# Designing a minibinder against a TonB C-terminal domain-containing protein

The target is a TonB C-terminal domain-containing protein from Brevundimonas.

Target sequence: QRPTQNRGRPAPGQQGAGSAPRATGPQLAALGAQVTPNWNLNCDMPGMDDLVIRVTVRLSADGQIIGTPRLQDTRNDPTWRAASEAMLRALRATSPFTVPDGFQAQEVPFRFETKRQCGNR

Starting binder sequence: SLEDLVAGLTEEQKKQVEPILEEAMKNLFEGAMKGLTEEDIEKIVKEAFRKNPGVDLTEEQKQEFVEYFKENLADVFKEYLSKQ

A model of the two together, with the target as the first chain:
Amino acid sequence: QRPTQNRGRPAPGQQGAGSAPRATGPQLAALGAQVTPNWNLNCDMPGMDDLVIRVTVRLSADGQIIGTPRLQDTRNDPTWRAASEAMLRALRATSPFTVPDGFQAQEVPFRFETKRQCGNR
Amino acid sequence: SLEDLVAGLTEEQKKQVEPILEEAMKNLFEGAMKGLTEEDIEKIVKEAFRKNPGVDLTEEQKQEFVEYFKENLADVFKEYLSKQ
């Protein structure tokens, strides 16, 4: 199970072909935890405690954002727009990220929950 | 939340557990940066408690912290980073 989460290590031949290992679950958590201090939400807006924002960010080997982060979903309601626009600002404010040892440029699929953010205020 | 988890502890238990949790958080964050996997989370948290055998917690209470860290790693790292 070469590109899978089982042990997370590719076979030697696969290393030659896929030398850019994807961030692990703990690494995604560590990268995401750098963003949320910059994510400023008005938790009193209707529905602000019930959103999940998925955003893909290409990070360079030294933690800089490459290009434009991509929201997986877009919605027009004001609460969604406020949360997602705040997330894009938070990502820019975080760059450069502190990245894991040996980190290579890759797309990082973040998942942010407003429930967790508003529950911690 | 971690605050909810510790709310049921006495003030003496909170004093005992706080440095243990801080050690576990630090080791988890540093380990993640060096490539630790999800299966290592339980080991790291249990090791922090094992190094402090005098803590006045039951094994069930210690396991509650283990499960919290496994399920809420992003919040754990946010807590750790806020103290830096």

All structures and effects described here come from computation, and none has been measured experimentally.

## Candidate 1: methionine 33 to glutamate, glutamate 38 to aspartate, phenylalanine 77 to tyrosine

Predicted binding is far weaker, and the starting design remains the parent sequence. The candidate cannot be placed reliably on the target. In the parent, binder Met33 lies along the target's Thr98–Pro100 loop, with a backbone hydrogen bond to target Asp101. Binder Glu38 touches target Pro26, and binder Phe77 covers target Ala29 and Ala30. A carboxylate probably suits the largely nonpolar loop poorly, although any of the substitutions could contribute.

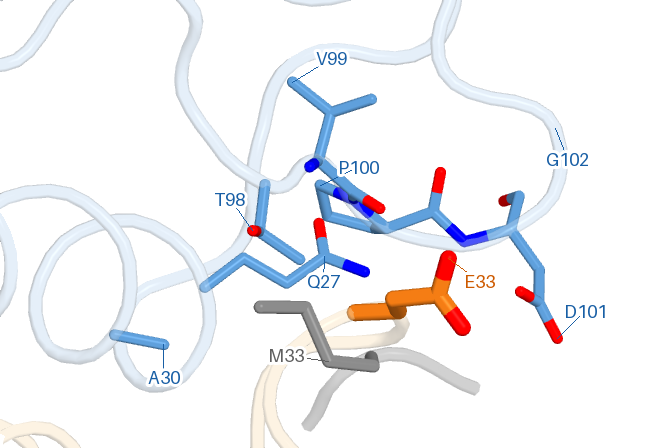
Methionine 33 to glutamate, laid onto the parent's pose near target Thr98–Asp101, with the old side chain gray, the new one orange and target residues blue. Throughout, dashed lines are the polar contacts of just the one model drawn; the description keeps to bonds found in a majority of the models.

## Candidate 2: threonine 37 to arginine, glutamate 38 to tryptophan, alanine 74 to tryptophan

This candidate ranks far worse. Binder Trp38 keeps the contact with target Pro26 and adds Gly25, while binder Trp74 extends beyond target Ala29 to Gly32 and Phe112. Binder Arg37 loses threonine's faint contact with target Pro26. Covering more surface does not guarantee a better fit, and the bulky rings may be hard to accommodate.

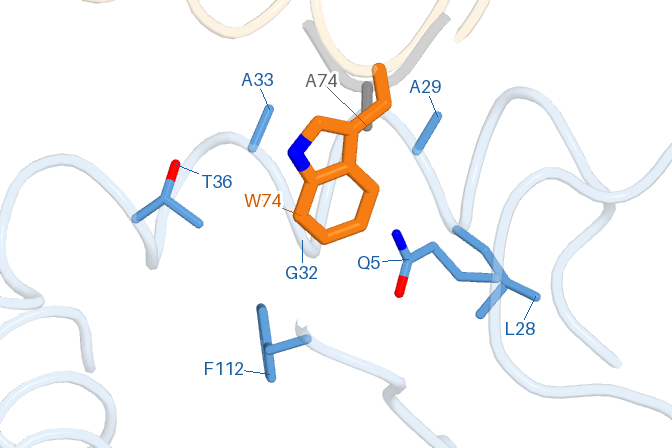
Alanine 74 to tryptophan, with target Ala29, Gly32 and Phe112.

## Candidate 3: phenylalanine 29 to aspartate, alanine 32 to glycine, glutamate 39 to valine

Computed binding goes down sharply, and no dependable complex emerges. In the parent, binder Phe29 rests on target Ala30, and binder Ala32 meets target Pro26 while its backbone hydrogen-bonds to Gln27. Binder Glu39 has no lasting target contact. Aspartate puts a charge where a ring met a methyl group, and glycine may loosen the binder's second helix.

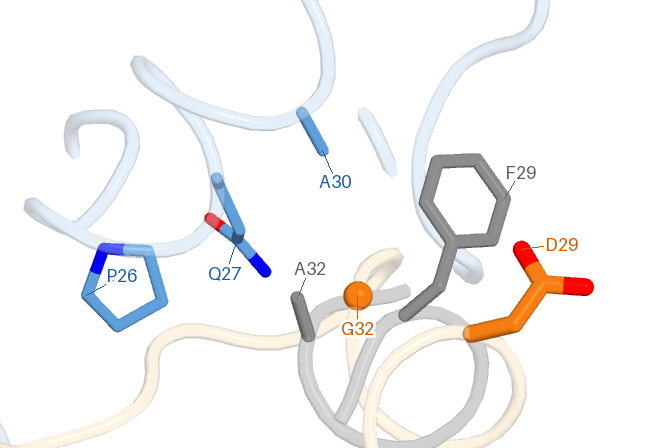
Alanine 32 to glycine and phenylalanine 29 to aspartate, laid onto the parent's pose beside target Pro26, Gln27 and Ala30.

## Candidate 4: lysine 70 to arginine, glutamate 71 to aspartate, lysine 83 to arginine

The combination is computed to be favorable and becomes the parent sequence. Every substitution preserves charge, and none of the new side chains holds on to the target. Binder Glu71 only grazes target Arg116, and the shorter aspartate gives that up. The contacts do not explain the gain.

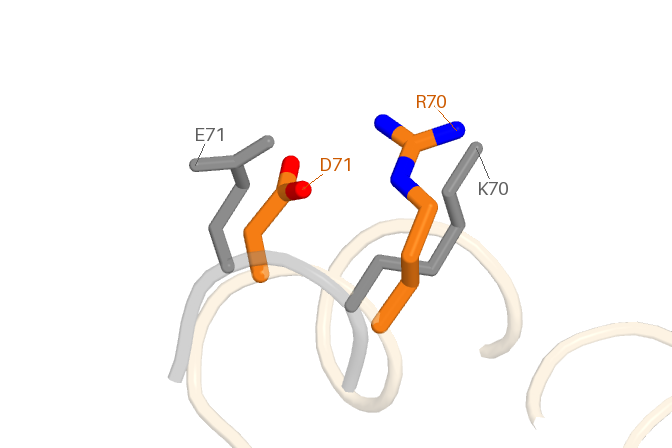
Glutamate 71 to aspartate and lysine 70 to arginine, with no target residue close enough to be drawn.

## Candidate 5: phenylalanine 29 to lysine, methionine 33 to serine, phenylalanine 77 to tyrosine

Predicted binding is much weaker, with no trustworthy placement on the target. Binder Phe29 and Phe77 normally flank target Ala30, and Met33 reaches the target's Thr98–Pro100 loop. All become more polar at once, plausibly leaving these surfaces without suitable hydrophobic partners.

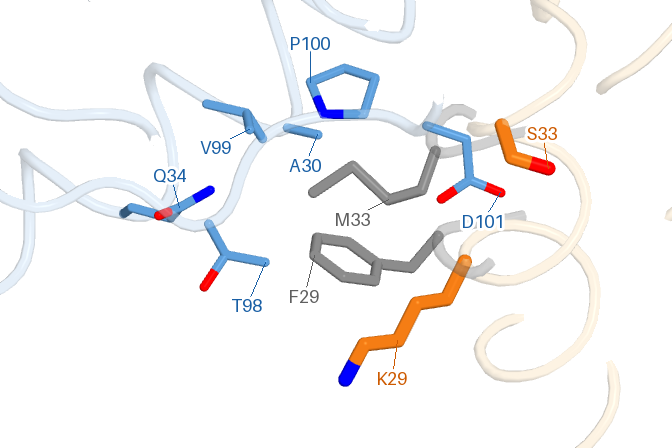
Methionine 33 to serine and phenylalanine 29 to lysine, laid onto the parent's pose near target Ala30 and Thr98–Asp101.

## Candidate 6: methionine 33 to serine, alanine 74 to leucine, aspartate 75 to isoleucine

The candidate ranks far below the parent sequence, and its binding position is again uncertain. Serine is probably too short to replace binder Met33 along the target loop. Leucine adds bulk where binder Ala74 meets target Ala29, and isoleucine cannot form the salt bridge that binder Asp75 makes with target Arg116. These effects cannot be separated.

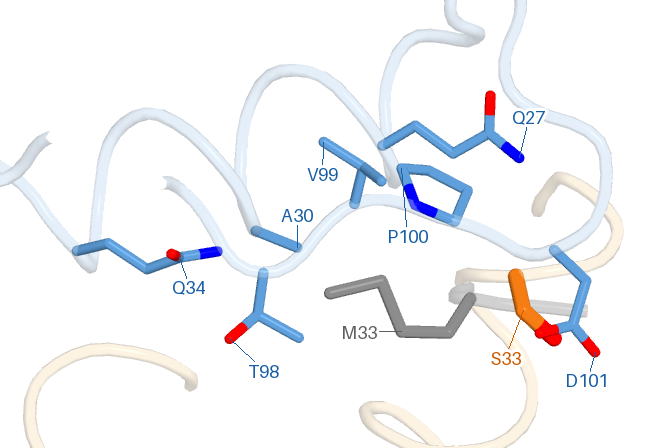
Methionine 33 to serine, laid onto the parent's pose beside target Ala30 and Thr98–Asp101.

## Candidate 7: phenylalanine 29 to tyrosine, leucine 36 to alanine, serine 82 to arginine

Computed binding goes up, and all three substitutions are carried forward. Binder Tyr29 keeps an aromatic ring against target Ala30. Binder Ala36 only brushes target Thr24 and Pro26, whereas leucine sat firmly against the proline, and binder Arg82 has no persistent partner on the target. Binder Ala74 also loses target Ala29. These contacts offer no clear reason for the improvement, but they suggest that Leu36 is dispensable.

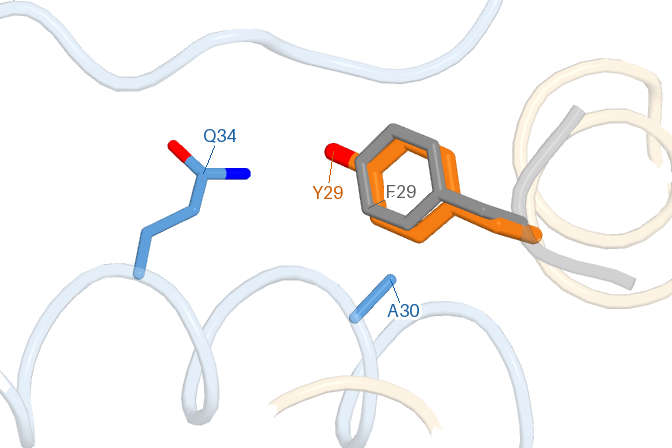
Phenylalanine 29 to tyrosine, with target Ala30 and Gln34.

## Candidate 8: arginine 70 to lysine, aspartate 75 to glutamate, phenylalanine 77 to tyrosine

This set is computed to be strongly unfavorable. Binder position 70 stays off the interface, and binder Glu75 preserves the salt bridge to target Arg116. Binder Tyr77 still covers target Ala29 and Ala30 and now reaches Pro26, while binder Leu73 loses target Ala29. Burying a hydroxyl against this nonpolar patch may be costly, but the contacts change little for so large a drop.

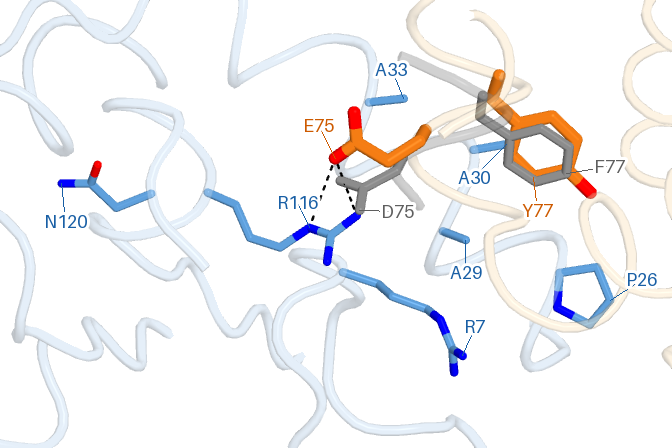
Phenylalanine 77 to tyrosine and aspartate 75 to glutamate, with target Pro26, Ala29, Ala30 and Arg116.

## Candidate 9: asparagine 72 to aspartate, phenylalanine 77 to leucine, leucine 81 to glutamine

Predicted binding weakens greatly. Binder Asp72, like the asparagine, only skims target Arg116, and binder Leu77 keeps target Ala29 and Ala30. Binder Gln81 retains target Ala33 but loses Gln34. The binder shifts, and its Ala32 backbone no longer bonds to target Gln27. Less hydrophobic bulk on the binder's last helix may seat it less securely.

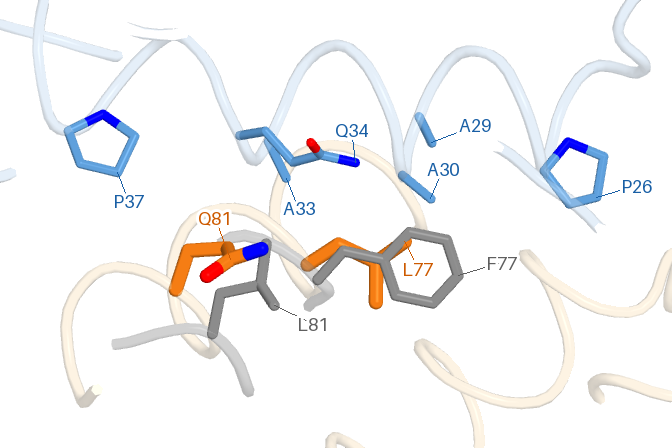
Phenylalanine 77 to leucine and leucine 81 to glutamine, with target Ala29, Ala30, Ala33 and Gln34.

## Candidate 10: methionine 33 to leucine, glutamate 38 to glutamine, leucine 81 to phenylalanine

The result ranks much worse. Binder Leu33 keeps target Pro100 and the backbone bond to Asp101, and touches Ala30, but loses Thr98 and Val99. Binder Gln38 stays marginal at target Pro26, while Phe81 adds target Pro37 to Ala33 and Gln34.

The binder moves, gaining hydrogen bonds from Tyr29 to target Gln34 and from Lys78 to the target Arg116 backbone. It loses the Ala32 bond to target Gln27 and the Leu73 contact with target Ala29. Branched leucine may follow the loop less well than long, flexible methionine.

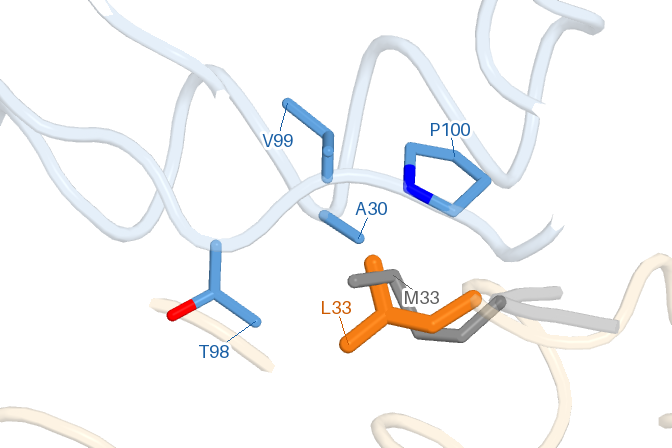
Methionine 33 to leucine, with target Ala30, Thr98, Val99 and Pro100.

## Candidate 11: alanine 32 to serine, alanine 36 to asparagine, phenylalanine 77 to leucine

Computed binding falls steeply. Binder Ser32 keeps its backbone bond to target Gln27 but leans on that residue instead of Pro26. The faint contacts at binder position 36 likewise move from target Thr24 and Pro26 to Gln27. Binder Leu77 still meets target Ala29 and Ala30. Poorer coverage of the proline and the missing aromatic ring are both possible causes.

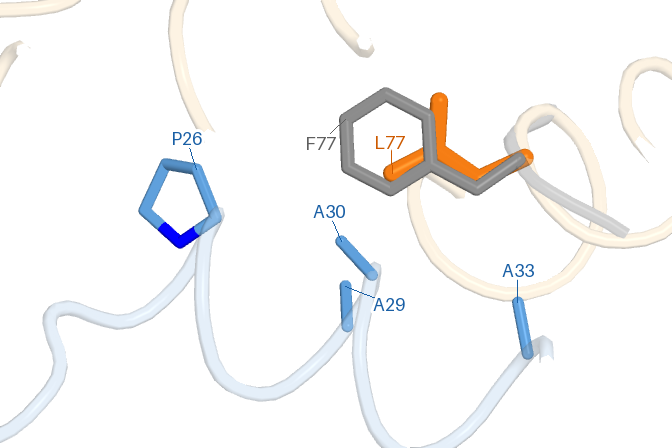
Phenylalanine 77 to leucine, with target Pro26, Ala29, Ala30 and Ala33.

## Candidate 12: leucine 28 to serine, lysine 78 to glutamine, leucine 81 to phenylalanine

Predicted binding is stronger, so this candidate becomes the parent sequence. Binder Gln78 gives up lysine's hydrogen bond to target Gln1, keeps the one to Gln117, and settles against Thr36 and Arg116. A neutral amide plausibly suits the neighborhood of an arginine better than another positive charge does.

Binder Phe81 covers target Ala33 and Gln34 as leucine did, and binder position 28 remains outside the interface. Binder Tyr29 gains a hydrogen bond to target Gln34 and Met33 gains target Ala30, while Leu73 loses target Ala29. Phe81 also appears in the unfavorable candidate 10, so it cannot be credited alone.

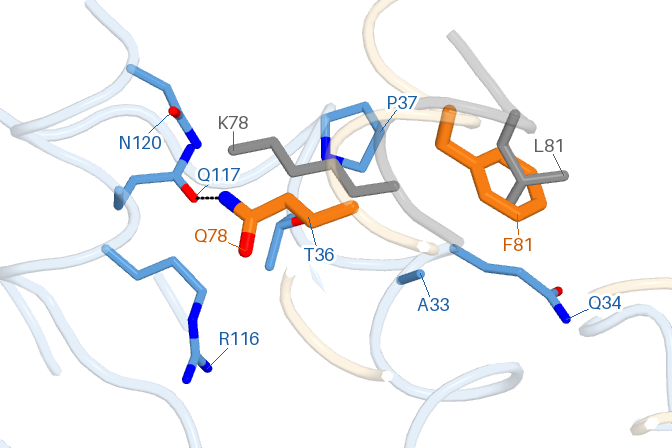
Lysine 78 to glutamine and leucine 81 to phenylalanine, with target Ala33, Gln34, Thr36, Arg116 and Gln117.

## Candidate 13: tyrosine 29 to arginine, threonine 37 to asparagine, aspartate 75 to glutamate

These substitutions are computed to be highly unfavorable. Binder Arg29 abandons target Ala30 and Gln34 and merely grazes Thr98. Binder Asn37, like threonine, hardly reaches target Pro26. Binder Glu75 still lies against target Arg116 but loses the salt bridge and approaches target Glu113, where the like charges probably repel.

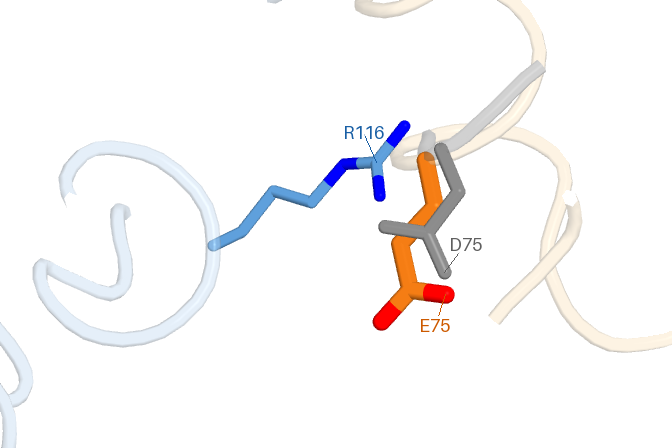
Aspartate 75 to glutamate, with target Arg116.

## Candidate 14: alanine 32 to serine, lysine 34 to arginine, glycine 35 to valine

The candidate ranks far worse than its parent. Binder Ser32 keeps target Pro26 this time but loses the backbone bond to Gln27. Binder Arg34 stays peripheral at target Asp101, and Val35 lightly touches target Gln27 and Asp101. Binder Gln78 loses target Thr36. Glycine just after a helix often adopts backbone angles that valine tolerates poorly, so the turn may be strained.

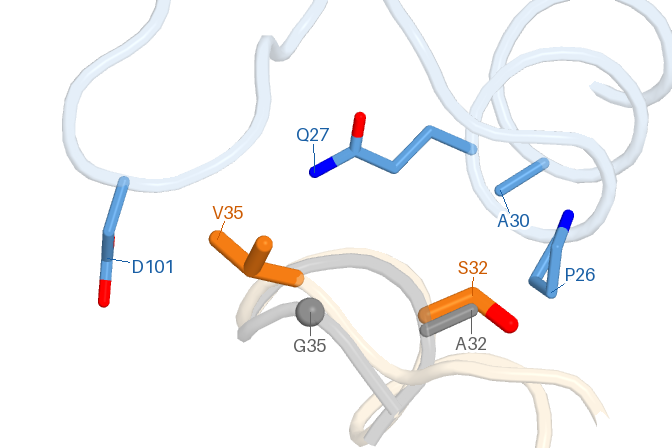
Alanine 32 to serine and glycine 35 to valine, with target Pro26, Gln27 and Asp101.

## Candidate 15: tyrosine 29 to phenylalanine, methionine 33 to alanine, leucine 73 to proline

Computed binding drops substantially. Binder Phe29 touches target Ala30 and Gln34 but has no hydroxyl for hydrogen bonding. Binder Ala33 only skims the surface methionine covered, and the backbone bond to target Asp101 disappears. Binder Pro73 keeps target Pro26 and adds Ala29, though it may distort its own helix.

Binder Ile41 gains target Pro26 and Phe81 gains Pro37, while Ala32 loses its bond to target Gln27 and Gln78 loses Thr36. The weakened hold on the target loop is a likely contributor.

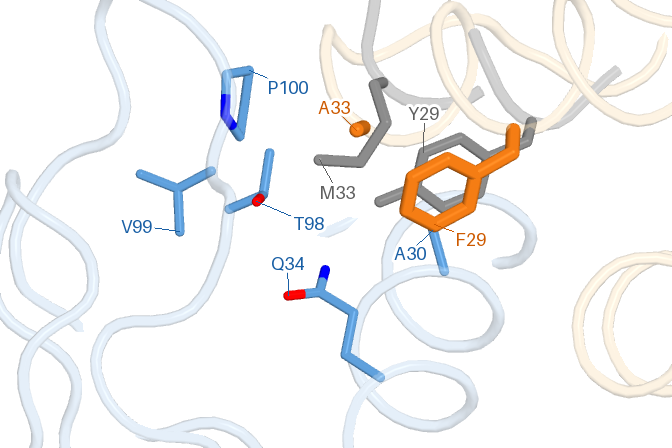
Methionine 33 to alanine and tyrosine 29 to phenylalanine, with target Ala30, Gln34 and Thr98–Pro100.

## Candidate 16: tyrosine 29 to phenylalanine, aspartate 75 to glutamate, phenylalanine 77 to tyrosine

Predicted binding is weaker, and the parent sequence stands. Binder Phe29 keeps target Ala30 without the bond to Gln34. Binder Glu75 retains the salt bridge to target Arg116 but no longer nestles against it, and Tyr77 still covers target Ala29 and Ala30. Binder Ile41 gains target Pro26, while Met33 loses Ala30. In effect, a hydroxyl moves from a site with a polar partner to a nonpolar one, which may explain part of the decline.

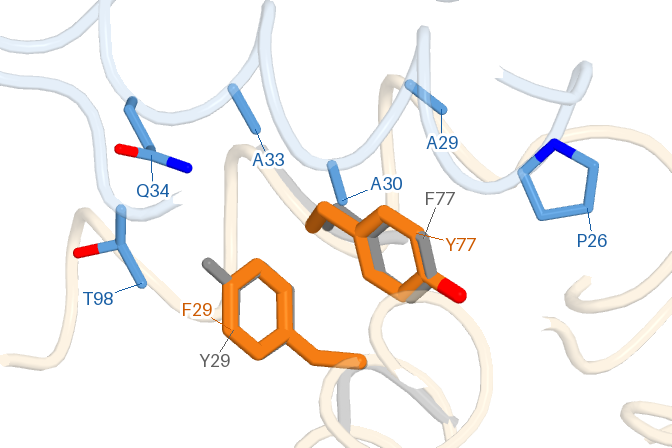
Phenylalanine 77 to tyrosine and tyrosine 29 to phenylalanine, with target Ala29, Ala30 and Gln34.

## The resulting design

The best design is candidate 12, which also carries the substitutions of candidates 4 and 7. It ranks far better than the starting design, and its interface is predicted with confidence.

Final binder sequence: SLEDLVAGLTEEQKKQVEPILEEAMKNSYEGAMKGATEEDIEKIVKEAFRKNPGVDLTEEQKQEFVEYFRDNLADVFQEYFRRQ

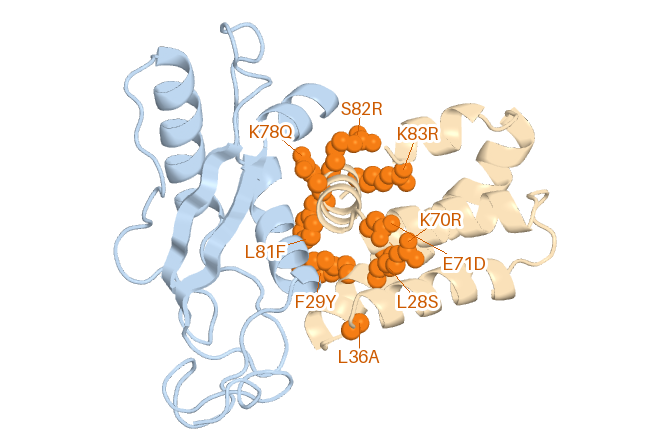
The final complex, with the target pale blue, the binder pale orange and side chains that differ from the start shown as orange spheres.

## What this target wants from a binder

The predictions favor nonpolar coverage of the target helix running from Pro26 to Gln34. Binder Ala32, Leu73 and, more peripherally, Glu38 meet target Pro26. Binder Phe77 covers target Ala29 and Ala30, and Phe81 covers Ala33 and Gln34. Binder Met33 supplies a long, flexible side chain spanning target Ala30 and the Thr98–Pro100 loop.

The favored polar contacts lie around this core. The backbones of binder Ala32 and Met33 bond to target Gln27 and Asp101, respectively. Binder Tyr29 offers a ring to target Ala30 and a hydroxyl to Gln34. A short acid, binder Asp75, pairs with target Arg116, and neutral Gln78 bonds to target Gln117.

The predictions argue against charge at binder position 29, serine or glycine at 32, bulk at 74, glutamate or isoleucine at 75, and replacing Met33 or Phe77. Because every substitution is tested alongside others, these preferences are inferences from recurring patterns.